Designing a minibinder against a Chitinimonas tetratricopeptide repeat protein

How can a small helical protein grip a surface that mixes greasy side chains, charged groups and exposed loop backbone? Burying nonpolar surface is favorable, but a polar group that loses its water needs a new partner. This site, on a tetratricopeptide repeat protein from Chitinimonas, poses both problems. All structures and binding outcomes here are computer predictions, not experimental measurements.

The target: MGPWPGAAAVGEPLSSDTIRLLTEIGFAAAGRGLMAEAETIFSGLALLRPEAAFPYIGLAITRLNAGQPDEAVRVLERDGLSRCPGNIEIRVFLGLALRLARRGSESDKILLAVLAEAADHDAARLARALLGSP

The starting binder, 73 residues long: MSDDDDDDDAREGVREFDRFVRENEDAIRRKLKKNPIAAILLLVALLTSALSGRRGGRGRFRFFIDLFERLFR

The starting binder has no reliable predicted placement on the target. Each variant mutates the best design so far and is compared with it.

We begin with isoleucine in place of Arg15, in the binder's first helix. This variant seems, by prediction, to bind more strongly than the start. A pose emerges, with Ile15 against the target's Pro13. The nonpolar pairing is reasonable, but without an earlier pose we cannot tell why it helps. Ile15 is carried forward.

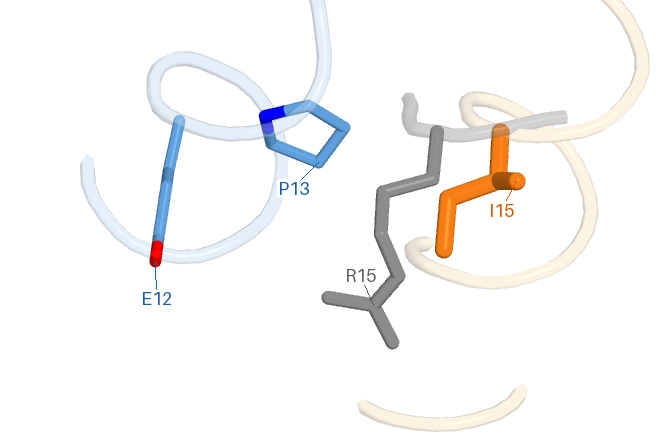
Isoleucine in place of Arg15 near target Glu12 and Pro13, with the old side chain gray, the new one orange and target residues blue. These views use one predicted model apiece and draw its polar contacts as dashes; the text goes by what most predictions agree on, which may be fewer bonds.

With phenylalanine in place of Asp18, also in the first helix, predicted affinity stands far below that of the best design so far. Asp18 touches the target's Leu14 and hydrogen-bonds to its Ser15, backbone included, and Thr18. A phenyl ring cannot make those bonds, which may explain why no dependable pose remains.

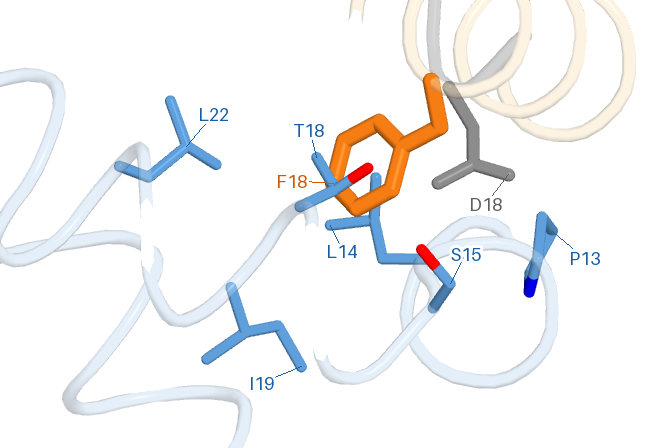
Phenylalanine in place of Asp18, laid onto the earlier pose, near target Leu14, Ser15 and Thr18.

With isoleucine in place of Leu43 and phenylalanine in place of Leu47, both in the second helix, the modelled binder appears to bind much more tightly. Position 43 stays against the target's Ile25. Leu47 lay on the target's Trp4, whereas Phe47 sits among its Leu22, Ile41, Gly44 and Leu48. Glycine, lacking a side chain, plausibly leaves room for a ring. Both mutations are kept, and neither can claim the gain alone.

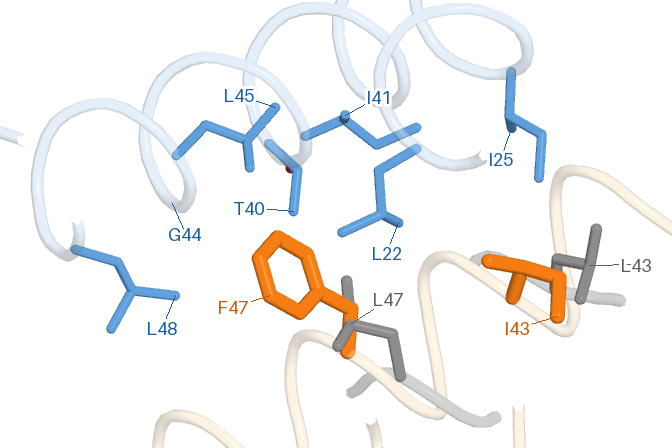
Phenylalanine in place of Leu47 and isoleucine in place of Leu43, near target Leu22, Ile25, Ile41 and Gly44.

Tryptophan in place of Val14, in the first helix, yields a looser predicted binder. Both side chains touch the target's Pro13, Leu14 and Leu48. However, although binder Phe47 gains target Thr40, Phe47 and Leu51 lose target Leu48, and Ile15 loses target Pro13. The bulky indole may be prying its neighbors away.

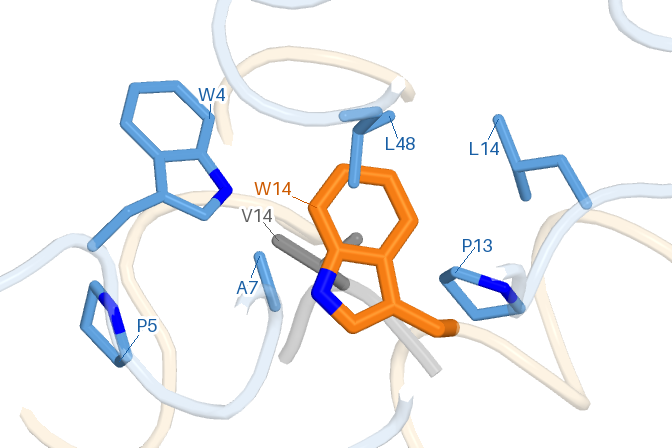
Tryptophan in place of Val14, near target Pro13, Leu14 and Leu48.

Valine in place of Asp18 with methionine in place of Val44 is, by prediction, probably a far worse binder. The pose becomes uncertain. Valine cannot supply aspartate's hydrogen bonds, and methionine may be too long for the second-helix spot where Val44 meets the target's Glu37, Thr40 and Ile41.

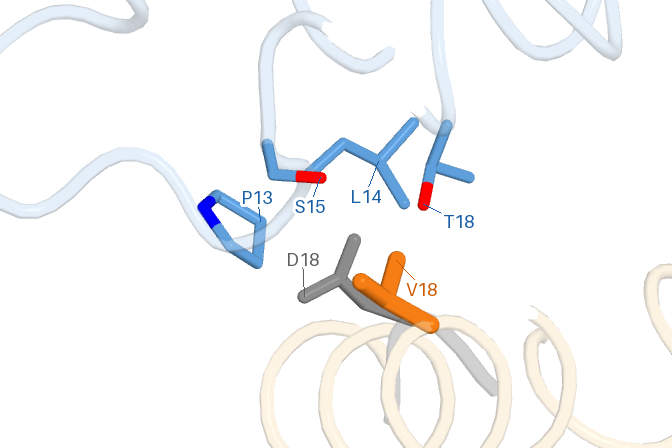
Valine in place of Asp18, laid onto the earlier pose, near target Ser15 and Thr18.

Glutamate in place of Asp18 with proline in place of Val21 seems to hurt predicted binding badly. No reliable pose survives. Glutamate keeps the charge but may overshoot aspartate's partners, while proline could disrupt the first helix where Val21 rests on the target's Thr18.

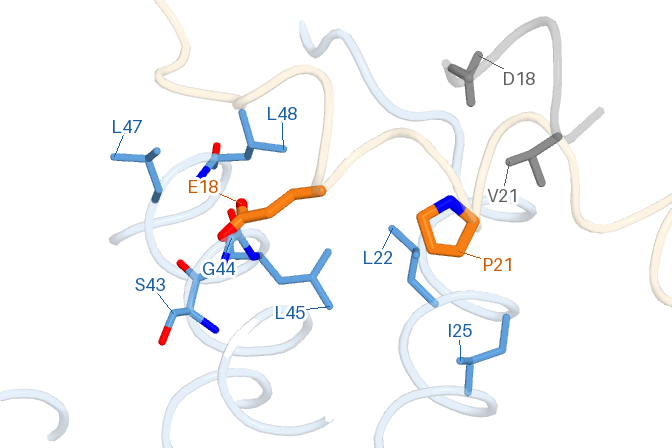
Glutamate in place of Asp18 and proline in place of Val21, laid onto the earlier pose, with target Leu22, Ile25 and Leu48.

The variant with lysine in place of Ile15 and asparagine in place of Val44 is predicted to bind less strongly. Lys15 only grazes the target's Pro13. Asn44 keeps the target's Glu37 and Thr40 but loses its Ile41, perhaps because an amide suits that greasy neighbor poorly.

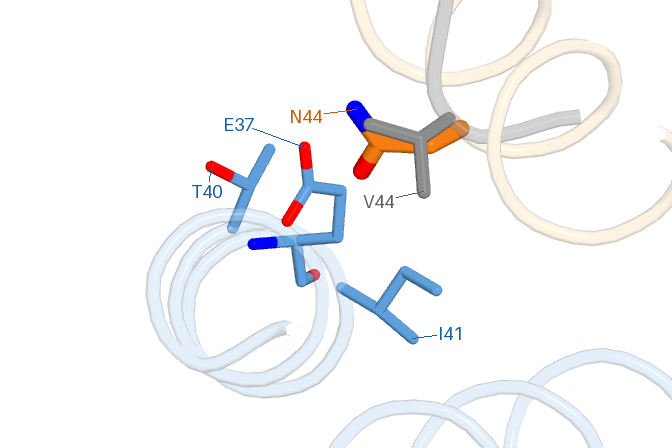
Asparagine in place of Val44, near target Glu37, Thr40 and Ile41.

With arginine back in place of Ile15, computed affinity stands about level with that of the best design so far. Arginine also lies on the target's Pro13, presumably through its hydrocarbon stem, while binder Ile40 loses target Glu37. Isoleucine stays, though its early advantage is no longer evident.

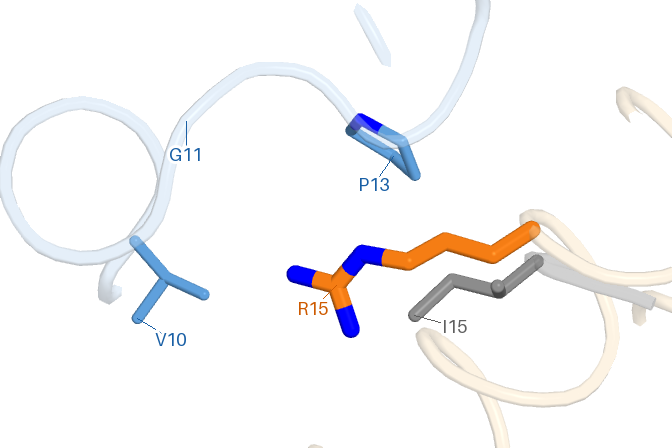
Arginine in place of Ile15, near target Gly11 and Pro13.

With leucine in place of Val44 and tyrosine in place of Phe47, the modelled binder appears to bind far less tightly. It has no convincing pose. Leucine may crowd the space valine filled, or tyrosine may push a hydroxyl into the nonpolar pocket around the target's Leu22 and Ile41.

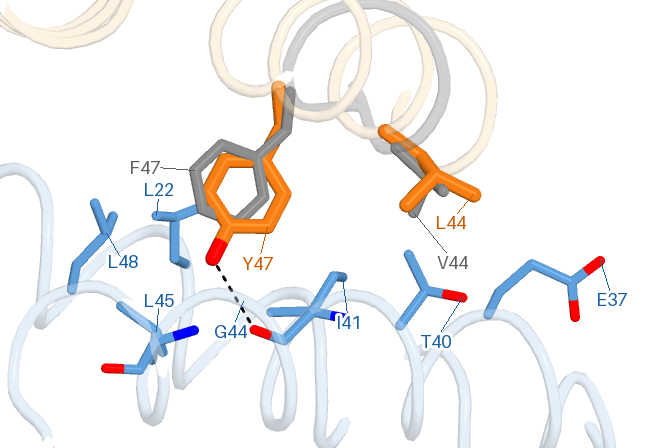
Tyrosine in place of Phe47 and leucine in place of Val44, near target Leu22, Thr40 and Ile41.

Alanine in place of Val14, with arginine in place of Ile37 in the second helix, yields a tighter predicted binder. Ala14 retains the target's Pro13, Leu14 and Leu48, and Arg37 still rests on its Leu34. Binder Leu51 gains target Gly44, while Ile40 loses target Glu37. A smaller residue at 14 may allow closer approach, consistent with tryptophan's result, but arginine could also contribute. Both are carried forward.

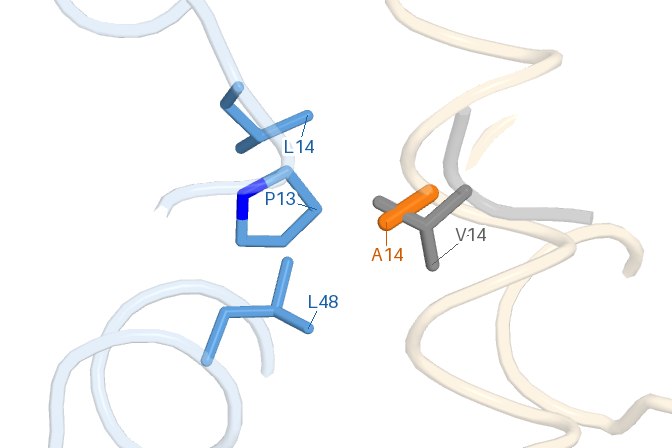
Alanine in place of Val14, near target Pro13, Leu14 and Leu48.

Tyrosine in place of Arg11, in the first helix, with aspartate in place of Leu51, in the second, is probably a much worse binder in the model. Tyr11 keeps the target's Pro13 but lacks arginine's hydrogen bond to the target's Gly11 backbone. Asp51 makes no lasting contact where leucine covered target Gly44 and Leu48, and binder Ala14 also loses that Leu48. A carboxylate seems ill suited there, though either mutation could be responsible.

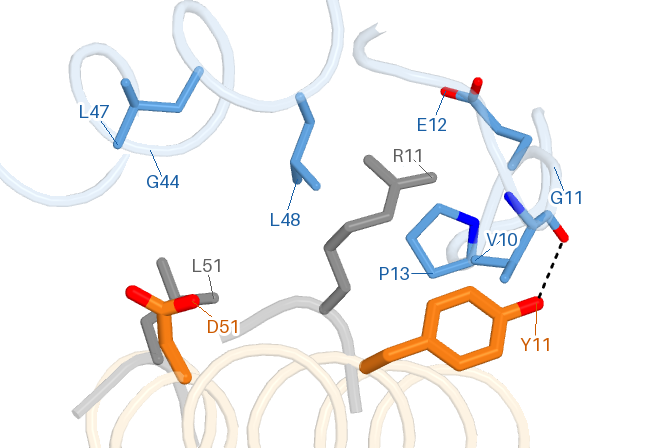
Tyrosine in place of Arg11 and aspartate in place of Leu51, near target Gly11, Pro13, Gly44 and Leu48.

Asparagine in place of Arg29, in the first helix, seems to hurt predicted binding. Arg29 lies on the target's Leu21 and forms a salt bridge with its Glu24, despite the like charge of target Arg20 nearby. Short, neutral asparagine loses the bridge and scarcely reaches Leu21. Binder Val21 picks up that leucine, apparently without compensating.

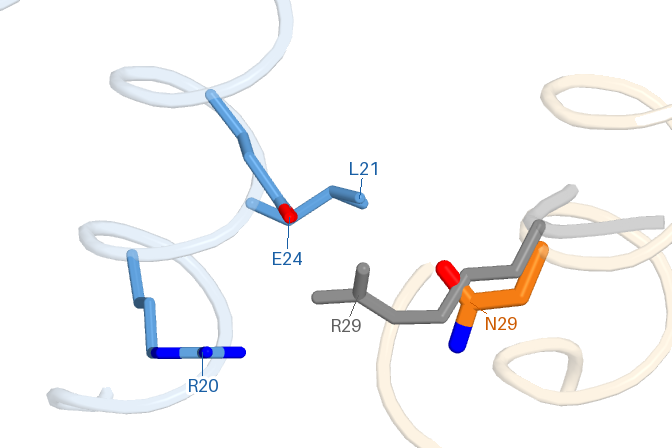
Asparagine in place of Arg29, near target Arg20, Leu21 and Glu24.

The variant with valine in place of Ile43 and proline in place of Leu51 is predicted to bind about as strongly. Val43 keeps the target's Ile25, while Pro51 trades its Gly44 and Leu48 for its Pro3 and Trp4. The binder's first helix gains target Trp4, Pro5 and Ala9 but loses packing on target Pro13 and Leu48. Gains and losses may cancel, and the variant is not kept.

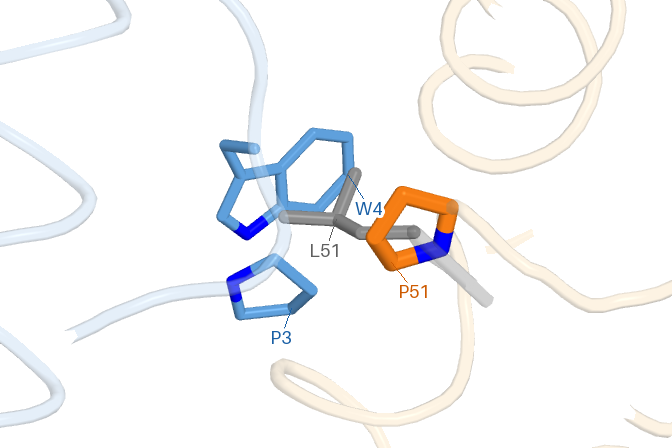
Proline in place of Leu51, with the old binder laid onto the new pose, near target Pro3 and Trp4.

With arginine in place of Ile15, now alongside Ala14 and Arg37, expected affinity again stands about level. Either residue covers the target's Pro13, and binder Val21 gains target Leu21. Ile15 remains.

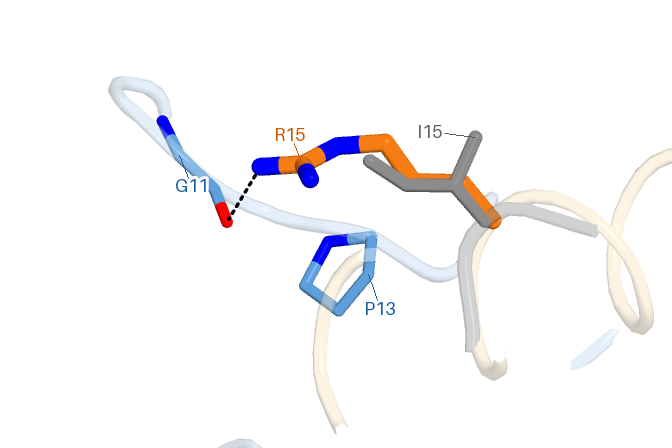
Arginine in place of Ile15, beside target Gly11 and Pro13.

With leucine in place of Asp18 and isoleucine in place of Phe47, the modelled binder appears to bind much less tightly. Its placement becomes unreliable. Leucine resembles aspartate in shape but cannot hydrogen-bond to the target's Ser15 and Thr18, and isoleucine may fill the ring's pocket poorly.

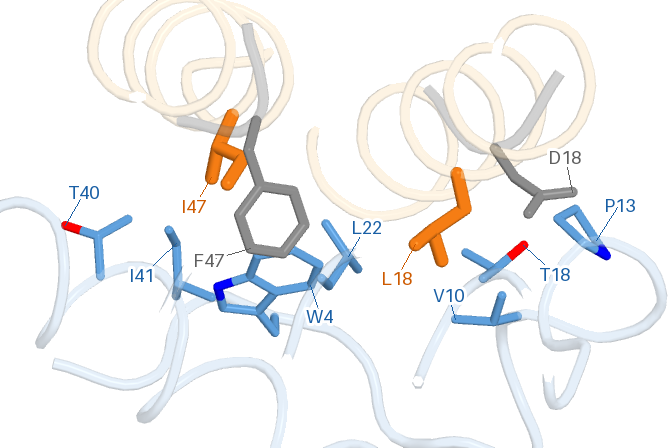
Leucine in place of Asp18 and isoleucine in place of Phe47, with target Thr18, Leu22 and Ile41.

Tryptophan in place of Phe17, in the first helix, with isoleucine in place of Phe47 yields a far looser predicted binder. No trustworthy pose is found. Phe17 rests on the target's Thr18 and Leu22, and Phe47 shares that leucine, so reshaping both may spoil a common nonpolar core.

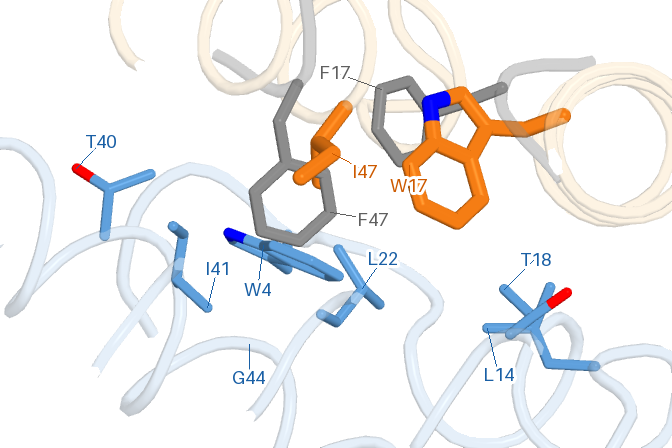
Isoleucine in place of Phe47 and tryptophan in place of Phe17, near target Thr18, Leu22 and Ile41.

Serine in place of Thr48, in the second helix, is probably a better binder, by prediction. Both residues merely brush the target's Thr40, and although binder Val21 gains target Leu21, the contacts do not really explain the improvement. Ser48 is carried forward.

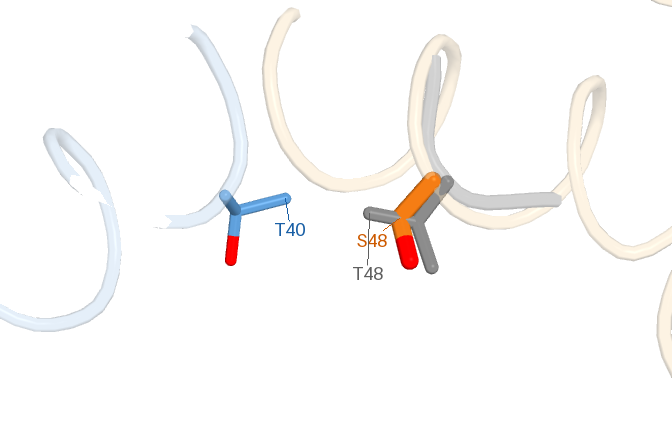
Serine in place of Thr48, near target Thr40.

Arginine in place of Ala10, in the first helix, with alanine in place of Val44 seems to do little to predicted binding. Arg10 packs against the target's Leu47 and Leu48, which alanine hardly reached, while Ala44 keeps target Glu37 and Ile41 but loses Thr40. Binder Phe47 and Ile40 gain contacts as Ala14 and Val21 shed some. The effects may offset, and neither mutation is kept.

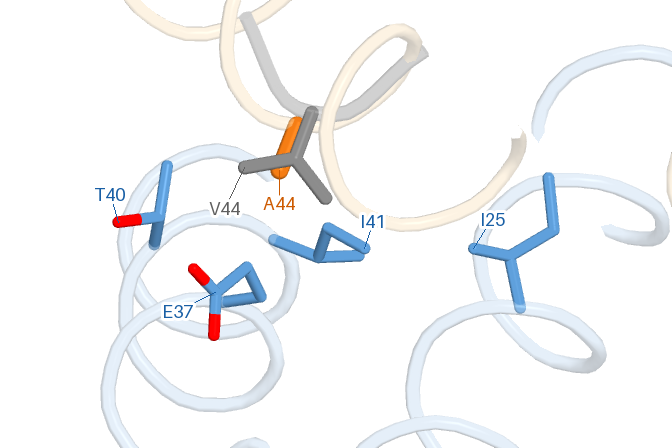
Alanine in place of Val44, near target Glu37, Thr40 and Ile41.

The variant with tyrosine in place of Phe17 and histidine in place of Phe47 is predicted to bind far less strongly. Tyr17 keeps the target's Leu22 but loses its Thr18. His47 hydrogen-bonds to the backbone of target Thr40 and Ile41 but leaves target Leu22 and Leu48, and binder Arg11 loses its backbone bond. New hydrogen bonds apparently do not repay the losses.

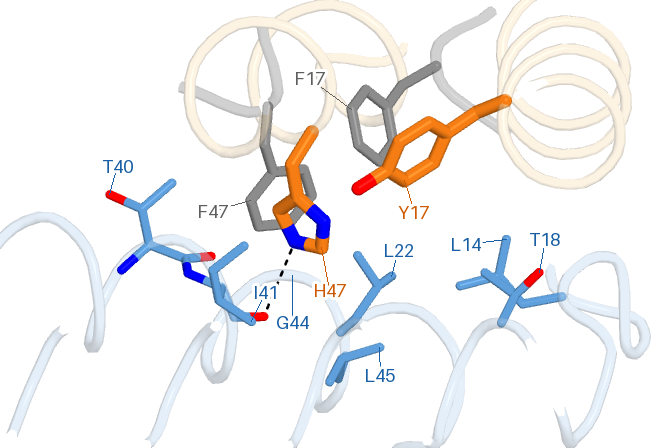
Histidine in place of Phe47 and tyrosine in place of Phe17, near target Leu22, Thr40 and Ile41.

The best design overall carries Ala14, Ile15, Arg37, Ile43, Phe47 and Ser48. It has a confidently modelled interface and is predicted to bind far better than the start.

Its sequence: MSDDDDDDDAREGAIEFDRFVRENEDAIRRKLKKNPRAAILLIVALFSSALSGRRGGRGRFRFFIDLFERLFR

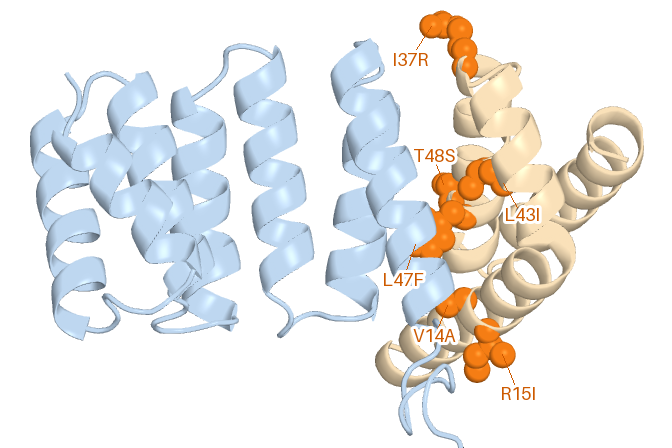
The final complex, with the target pale blue, the binder pale orange and side chains that differ from the start as orange spheres.

The predictions favor a nonpolar core with well-placed polar anchors. In the core, binder Phe47 sits over target Gly44, Phe17 shares target Leu22 with it, and Ile40 and Ile43 cover target Ile25. The best-supported anchors are binder Asp18, bonded to target Ser15 and Thr18, and Arg29, paired with target Glu24. Binder Arg11 may add another at the target's Gly11 backbone.

Around these, the predictions favor small nonpolar residues at binder positions 14 and 44, and serine over threonine at 48, while 15 accepts isoleucine or arginine. They discourage replacing Asp18, shortening Arg29 and adding bulk at 14. On the less certain evidence of paired mutations, they also discourage larger or polar residues at 44, aspartate at 51, proline at 21 and replacing either core phenylalanine.